Scientist: The target is a DUF6894 domain-containing protein from Rhizobiaceae, possibly just one domain, and the partner is an 87-residue minibinder.

Target sequence: MPHFYFNLVDHEGFSGGEEAYAFPDVATALVEAEIVLAEMALDGLPQGPLGRLEVEVLDEARVCVGKVSLELRRQIFP

Starting binder: SLEELEEELDERLEELQEKAENMEITIEELEEEMNEMLEMIAEAVEEAGEDASVETQRRFILMALKVRYNYNYLKRLIEALQAAASS

Backbone model:
């Protein structure tokens, strides 16, 4: 079963995970990364005025095979 | 259990945020706490093994990314508070 790495990226930098996780394919890994971001949003992340989080999904060779991002935008109309 | 680990980490992260807001923790101490939490997750990943379900793998990823996000956020908060205190 293929393994993937998940890196968190925000406006000021990124934190790379050193743990690999097993998923059947890239599509599944990306769906799970989407769910992770949604759950982080329910927990009140990202914090601050420009709320954006990105997860990079890398394969076993550390090559980026996809990205998932979440951004909260608020517009108040008069 | 996995739920107990998740609850433990959430509680630790809340305590760290309170300490950081009160300037009661250094960046070095914050990093040590992050590393300890990541080690707890790594041990749980090892215990679950490669047979762990997709959901279990996702919950480990969630825990690890929450720890790393909060570390980066709280580090920046401490740096900002230190800068304000010395200006």
């Amino acid at each position: 079963m293929p393994h993937f790495y998940f890196n968190l990226v925000d406006h000021e930098g990124f934190s790379g995970g050193e743990e690999a996780y097993a998923f059947p394919d890239v599509a599944t890994a990306l769906v799970e990364a989407e769910i992770v971001l949604a759950e982080m949003a329910l927990d009140g992340l990202p914090q601050g005025p420009l709320g954006r989080l990105e997860v990079e999904v890398l394969d076993e060779a550390r090559v980026c095979v996809g990205k998932v991002s979440l951004e909260l935008r608020r517009q108040i109309f008069p | 259990s996995l739920e107990e680990l998740e609850e433990e980490l959430d509680e630790r992260l809340e305590e760290l945020q309170e300490k950081a807001e009160n300037m009661e923790i250094t960046i070095e101490e914050l990093e040590e706490e992050m590393n300890e939490m990541l080690e707890m997750i790594a041990e749980a990943v090892e215990e679950a093994g490669e047979d762990a379900s997709v959901e279990t793998q996702r919950r480990f990823i969630l825990m690890a990314l929450k720890v790393r996000y909060n570390y980066n956020y709280l580090k920046r908060l401490i740096e900002a508070l230190q800068a304000a205190a010395s200006s």

Where do they meet?

Colleague: The binder's third helix lies across hydrophobic target residues, including F6, L8, Y21, F23, V36 and M40, bordered by acidic E32, E39 and D43. All structures and outcomes here are computed predictions, with no binding measured.

Scientist: Does substituting Q57M and R68F into the binder give the target a stronger predicted partner?

Colleague: No, a much weaker one. Originally Q57 rests against target Y21 and F23, and R68 hydrogen-bonds to the target's G16 backbone. The mutant cannot be placed reliably, so contacts offer no explanation.

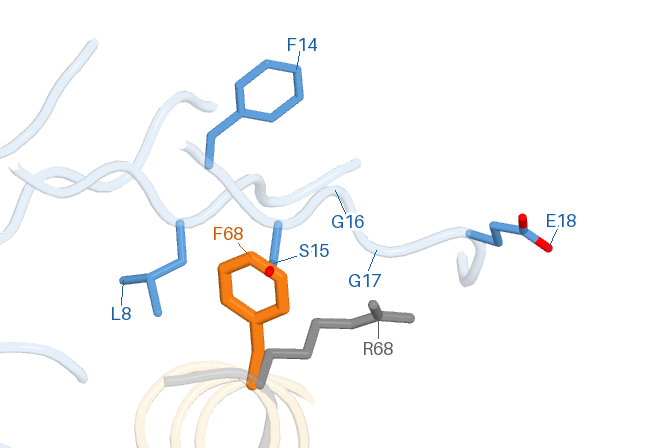
R68F overlaid on the earlier pose near target S15 and G16, with the old side chain gray, the new orange and target residues blue. Throughout, dashed lines are the polar contacts of just the one model drawn; the text follows the consensus of the predictions, so the two can differ.

Scientist: Is predicted binding diminished in the I61P, L65M mutant?

Colleague: Yes, greatly. I61 nestles among target F6, Y21, F23 and V36, whereas proline keeps only Y21. Although M65 reaches target F6 and V36, proline probably disrupts the helix.

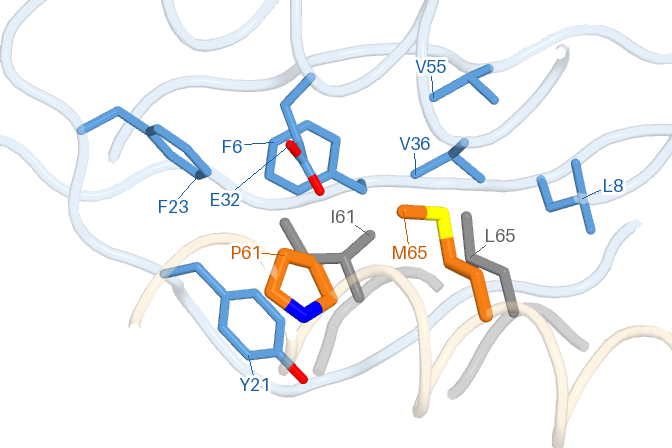
I61P and L65M amid target F6, Y21, F23 and V36.

Scientist: Is modelled binding better after K66R and R68K, or not?

Colleague: Not better; about unchanged. R66 preserves the salt bridge to target D43, while K68 trades the G16 hydrogen bond for contact with target H11 and F14.

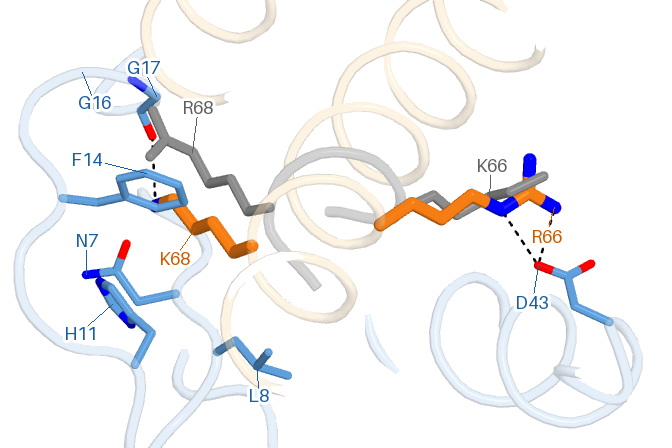
R68K and K66R with target H11, F14 and D43.

Scientist: Can the R68T, R76Y mutant out-bind the running best in the predictions?

Colleague: No, it ties. T68 stays beside target S15 and G16, while Y76 exchanges salt bridges to target D10 and E12 for contact with P49. Neither arginine seems essential.

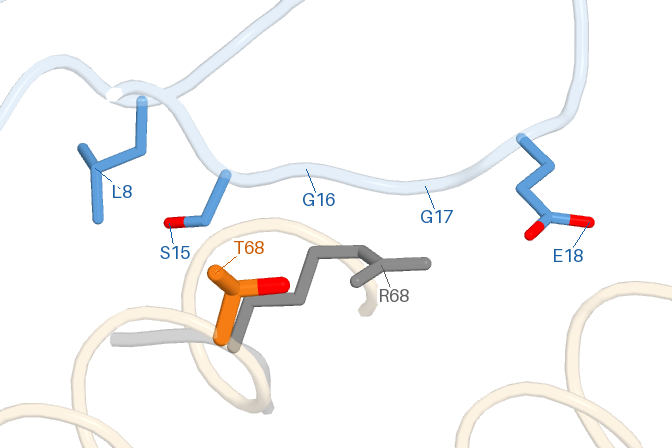
R68T beside target S15 and G16.

Scientist: Could you check whether K66E with R76Y makes a stronger predicted partner?

Colleague: No, a far weaker one. Position 66 loses its salt bridge to target D43, and the pose shifts, leaving E66 near the like-charged target E19. Y76 meets target M1. Since R76Y was tolerated before, I suspect the charge reversal.

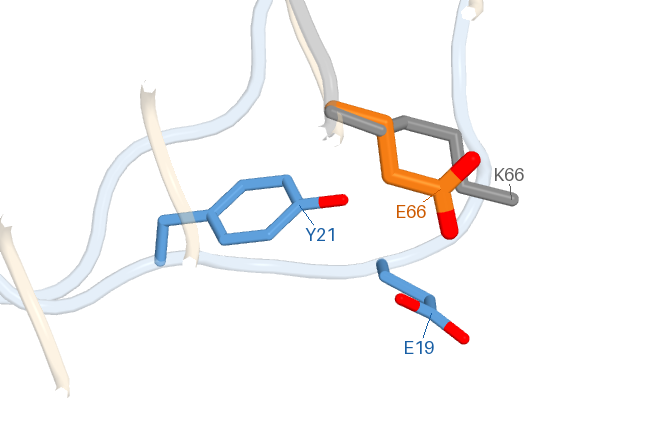
K66E near target E19 and Y21, with the old binder overlaid on the new pose.

Scientist: Do V54K and Y69V diminish expected binding?

Colleague: Yes, they do. K54 loses valine's contact with target T28. V69 gains target M40 but gives up P46 and the hydrogen bond to Q47's backbone, and the binder shifts. Either substitution could be responsible.

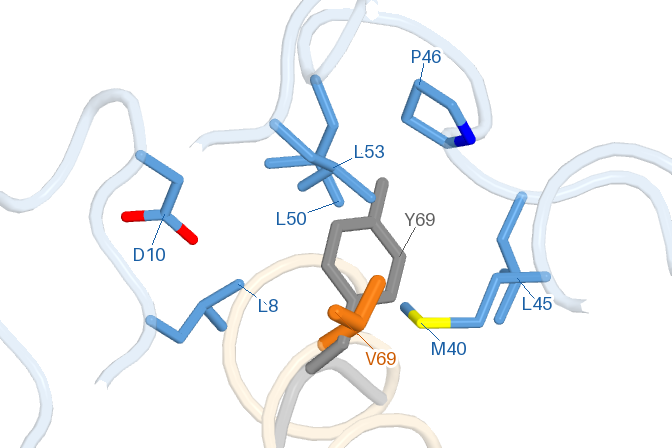
Y69V among target L8, M40, L45 and P46.

Scientist: After R58E and K66R, is predicted binding better?

Colleague: No, it's worse. R58 forms salt bridges with target E32 and E39, and glutamate puts a negative charge beside them. R66 still pairs with target D43, so repulsion at 58 is the likelier cause.

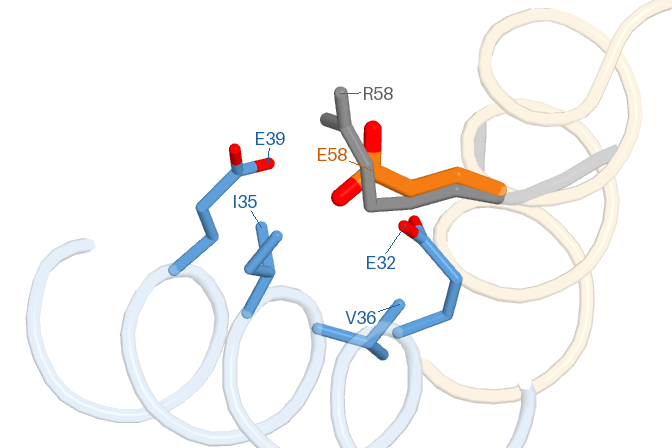
R58E facing target E32 and E39.

Scientist: Is the Y69M, R76K mutant predicted to out-bind the running best?

Colleague: No, they come out level. M69 swaps tyrosine's broad contacts for target M40, and K76 only grazes target E12. Binder M34, N35 and L38 now meet target F14, perhaps compensating.

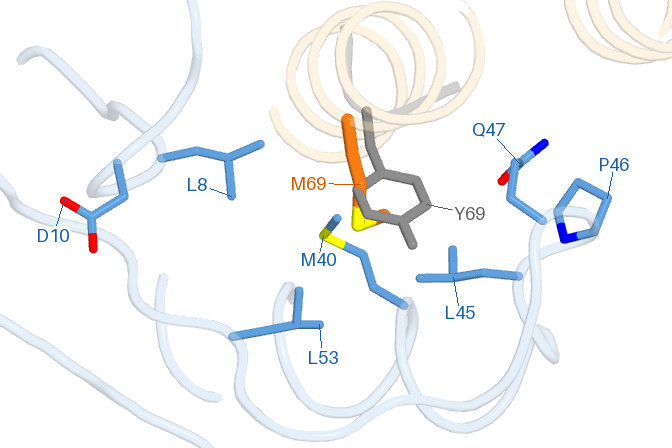
Y69M near target M40, L45 and P46.

Scientist: Would I61T with R76Y give the target a stronger partner in the model?

Colleague: No, an equivalent one. T61 loses target F23 but retains F6, Y21 and V36, so a smaller residue apparently fits. Y76 touches target E12 without arginine's salt bridges.

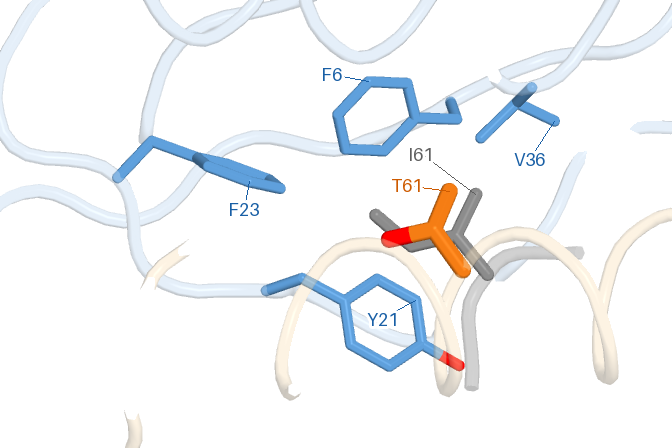
I61T among target F6, Y21, F23 and V36.

Scientist: Is computed binding diminished by E50D and L62K?

Colleague: No, it is enhanced, and this becomes the running best. K62 keeps leucine's contacts with target V36 and E39 while adding salt bridges to E39 and D43, a good match for that acidic edge. D50 hydrogen-bonds to target H3, which E50 only brushed. Both may contribute.

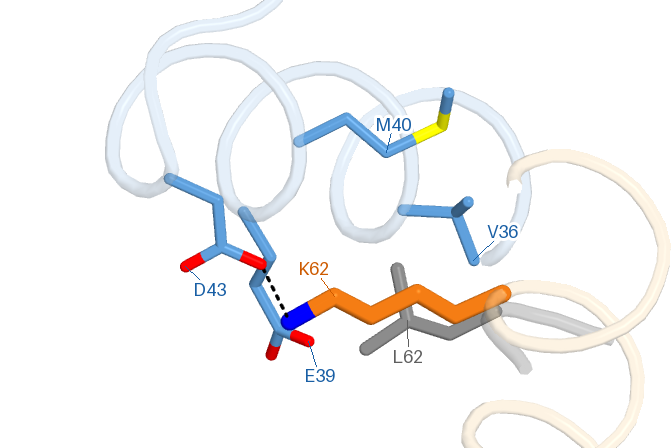
L62K beside target V36, E39 and D43.

Scientist: From there, is predicted binding better after E31S and L65A, or not?

Colleague: Not better; worse. S31 largely lets go of target F14, and A65 retains target M40 but loses V55. Shorter side chains plausibly leave gaps.

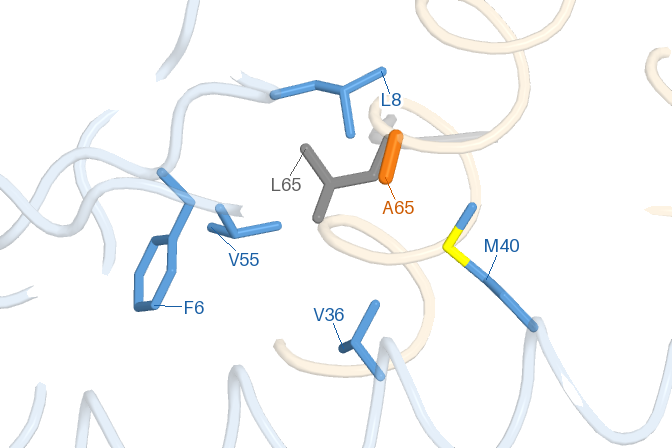
L65A near target M40 and V55.

Scientist: Can Y69I with N72L beat the running best on predicted binding?

Colleague: No, it falls short. I69 picks up target M40 but loses L45, P46 and the Q47 hydrogen bond, while L72 meets target H11. Binder K66 also loses its bridge to target D43, which may add to the cost.

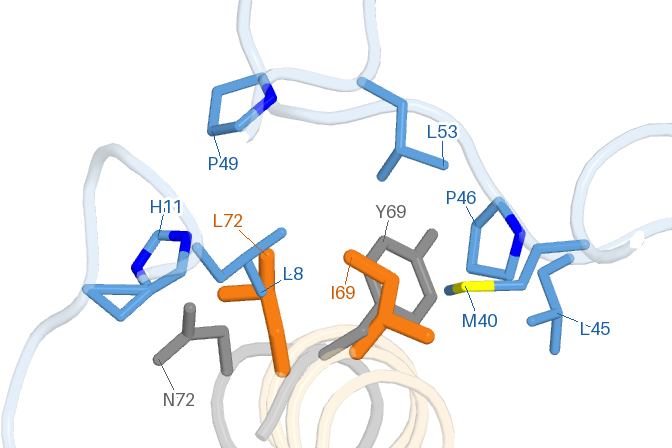
Y69I and N72L with target L8, H11, M40 and P46.

Scientist: Does the I61L, L74N mutant offer a stronger predicted partner?

Colleague: Yes, and both substitutions carry forward. L61 releases target F23 but holds F6, Y21 and V36, while binder Q57 gains a hydrogen bond to target A22's backbone. Position 74 makes no lasting contact either way. I61T shows similar changes in a mutant that ties, so contacts don't fully explain the gain.

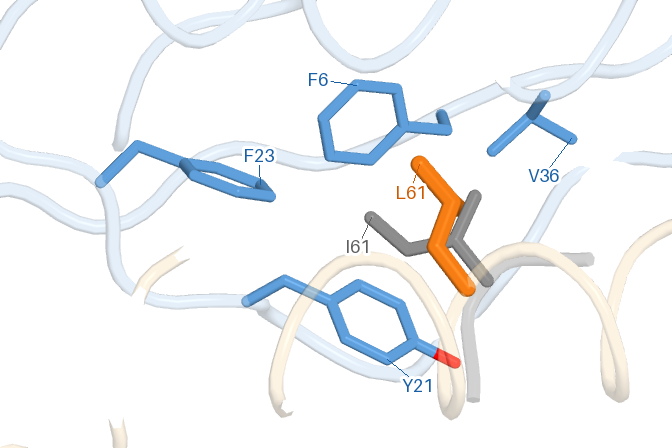
I61L amid target F6, Y21, F23 and V36.

Scientist: Is modelled binding diminished with Q17L and R68T?

Colleague: No, it is about the same. Position 17 only skims target Q47 either way. T68 replaces hydrogen bonds to target S15 and G16 with contact to L8, again suggesting arginine is dispensable.

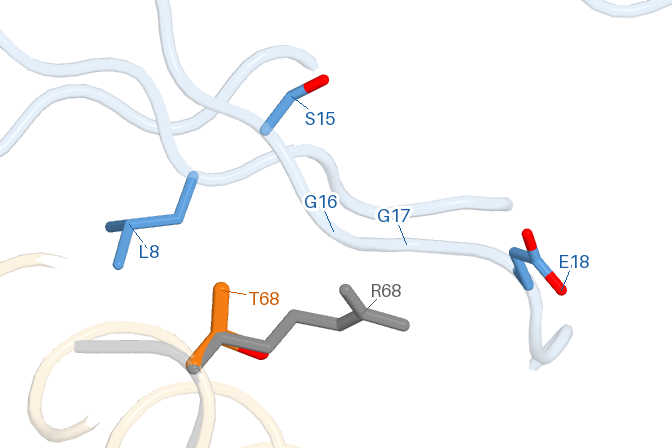
R68T near target L8, S15 and G16.

Scientist: Is expected binding better after V45A, R68I and N70Y?

Colleague: Better, yes, and all three join the running best. I68 gives up arginine's hydrogen bonds to lie against target L8, F14 and G16. Y70 reaches target P46, where asparagine had no stable contact, while A45 withdraws from target Y21. Added nonpolar contact may outweigh the losses, including binder Y69's hydrogen bond, but no substitution is isolated.

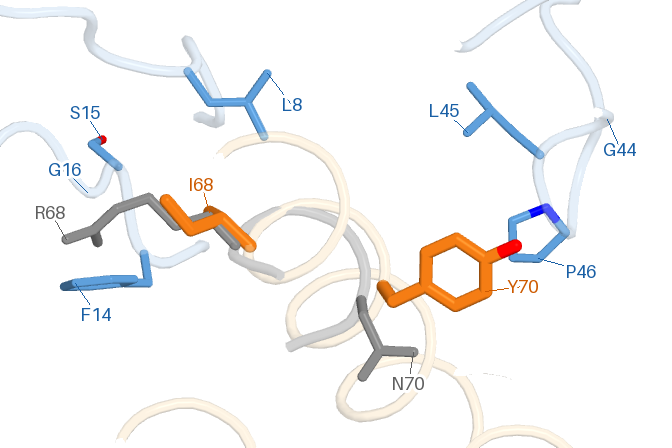
R68I and N70Y with target L8, F14, G16 and P46.

Scientist: Can the M34F, A42K, L61I mutant out-bind that design in the predictions?

Colleague: No, it falls far short. F34 loses methionine's contact with target F14, and K42 touches target E19 as alanine did. I61 regains target F23, but binder Q57 loses target A22. Isoleucine served in earlier designs, so the reversal alone may not explain so large a drop.

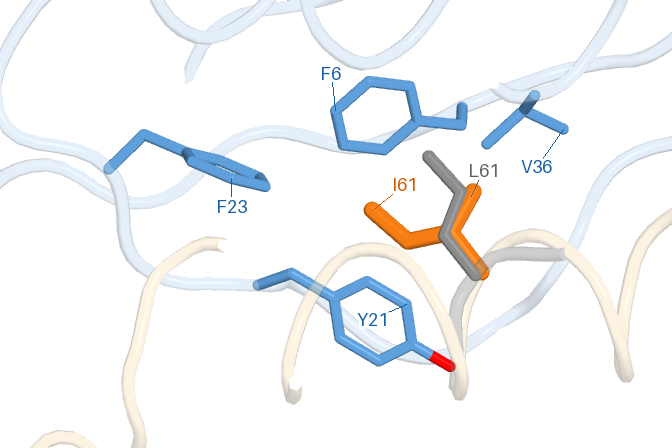
L61I among target F6, Y21, F23 and V36.

Scientist: Do M34F, L61Y and L65V make a stronger predicted partner?

Colleague: No, a much weaker one. F34 again misses target F14. Y61 extends to target A33, possibly crowding the pocket, and V65 keeps target M40 while binder K66 loses it. The causes can't be separated.

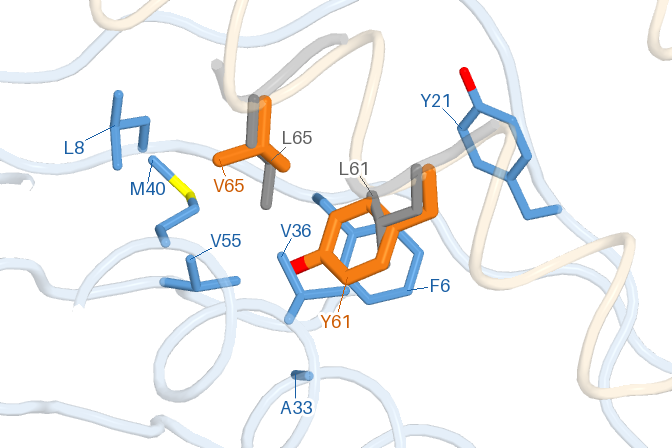
L61Y and L65V with target F6, Y21, A33 and M40.

Scientist: Is predicted binding diminished in the V54K, L65V mutant?

Colleague: Yes, sharply. K54 loses target P24, V65 adds target V36, and binder Q17 and Y70 both leave target P46. Lysine may suit its partly nonpolar niche poorly, and valine is a weaker helix former than leucine.

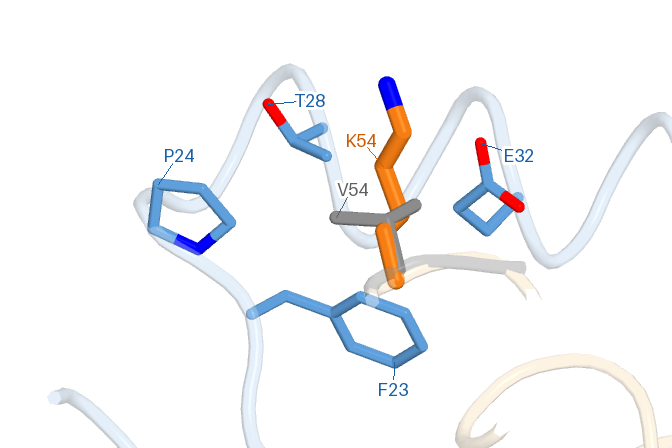
V54K beside target F23, P24, T28 and E32.

Scientist: Which design is best overall?

Colleague: The one carrying V45A, E50D, I61L, L62K, R68I, N70Y and L74N. It is predicted to bind far better than the start, with a confidently modelled interface.

Final binder: SLEELEEELDERLEELQEKAENMEITIEELEEEMNEMLEMIAEAAEEAGDDASVETQRRFLKMALKVIYYYNYNKRLIEALQAAASS

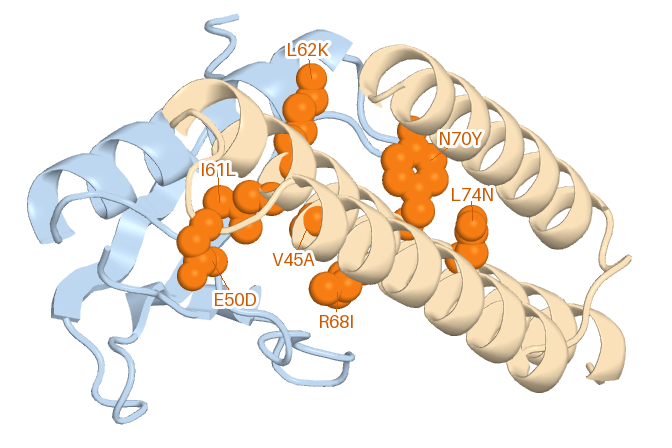
The final complex, with the target pale blue, the binder pale orange and side chains that differ from the start as orange spheres.

Scientist: So what does this target want from a binder?

Colleague: The predictions favor an intact helix with a nonpolar face: V54 by target F23 and P24, L61 against F6, Y21 and V36, L65 on M40, I68 by L8 and F14, and Y69 and Y70 around P46. Alongside, they favor positive R58, K62 and K66 facing target E32, E39 and D43, with D50 and Q57 hydrogen-bonding to target H3 and A22. Binder position 76 seems forgiving.

They disfavor acids at binder positions 58 and 66, and proline or tyrosine at 61. Phenylalanine at 34 or 68, lysine at 54, valine or isoleucine at 69 and every replacement of L65 appear only in weaker mutants, though always with other substitutions, so those warnings are tentative.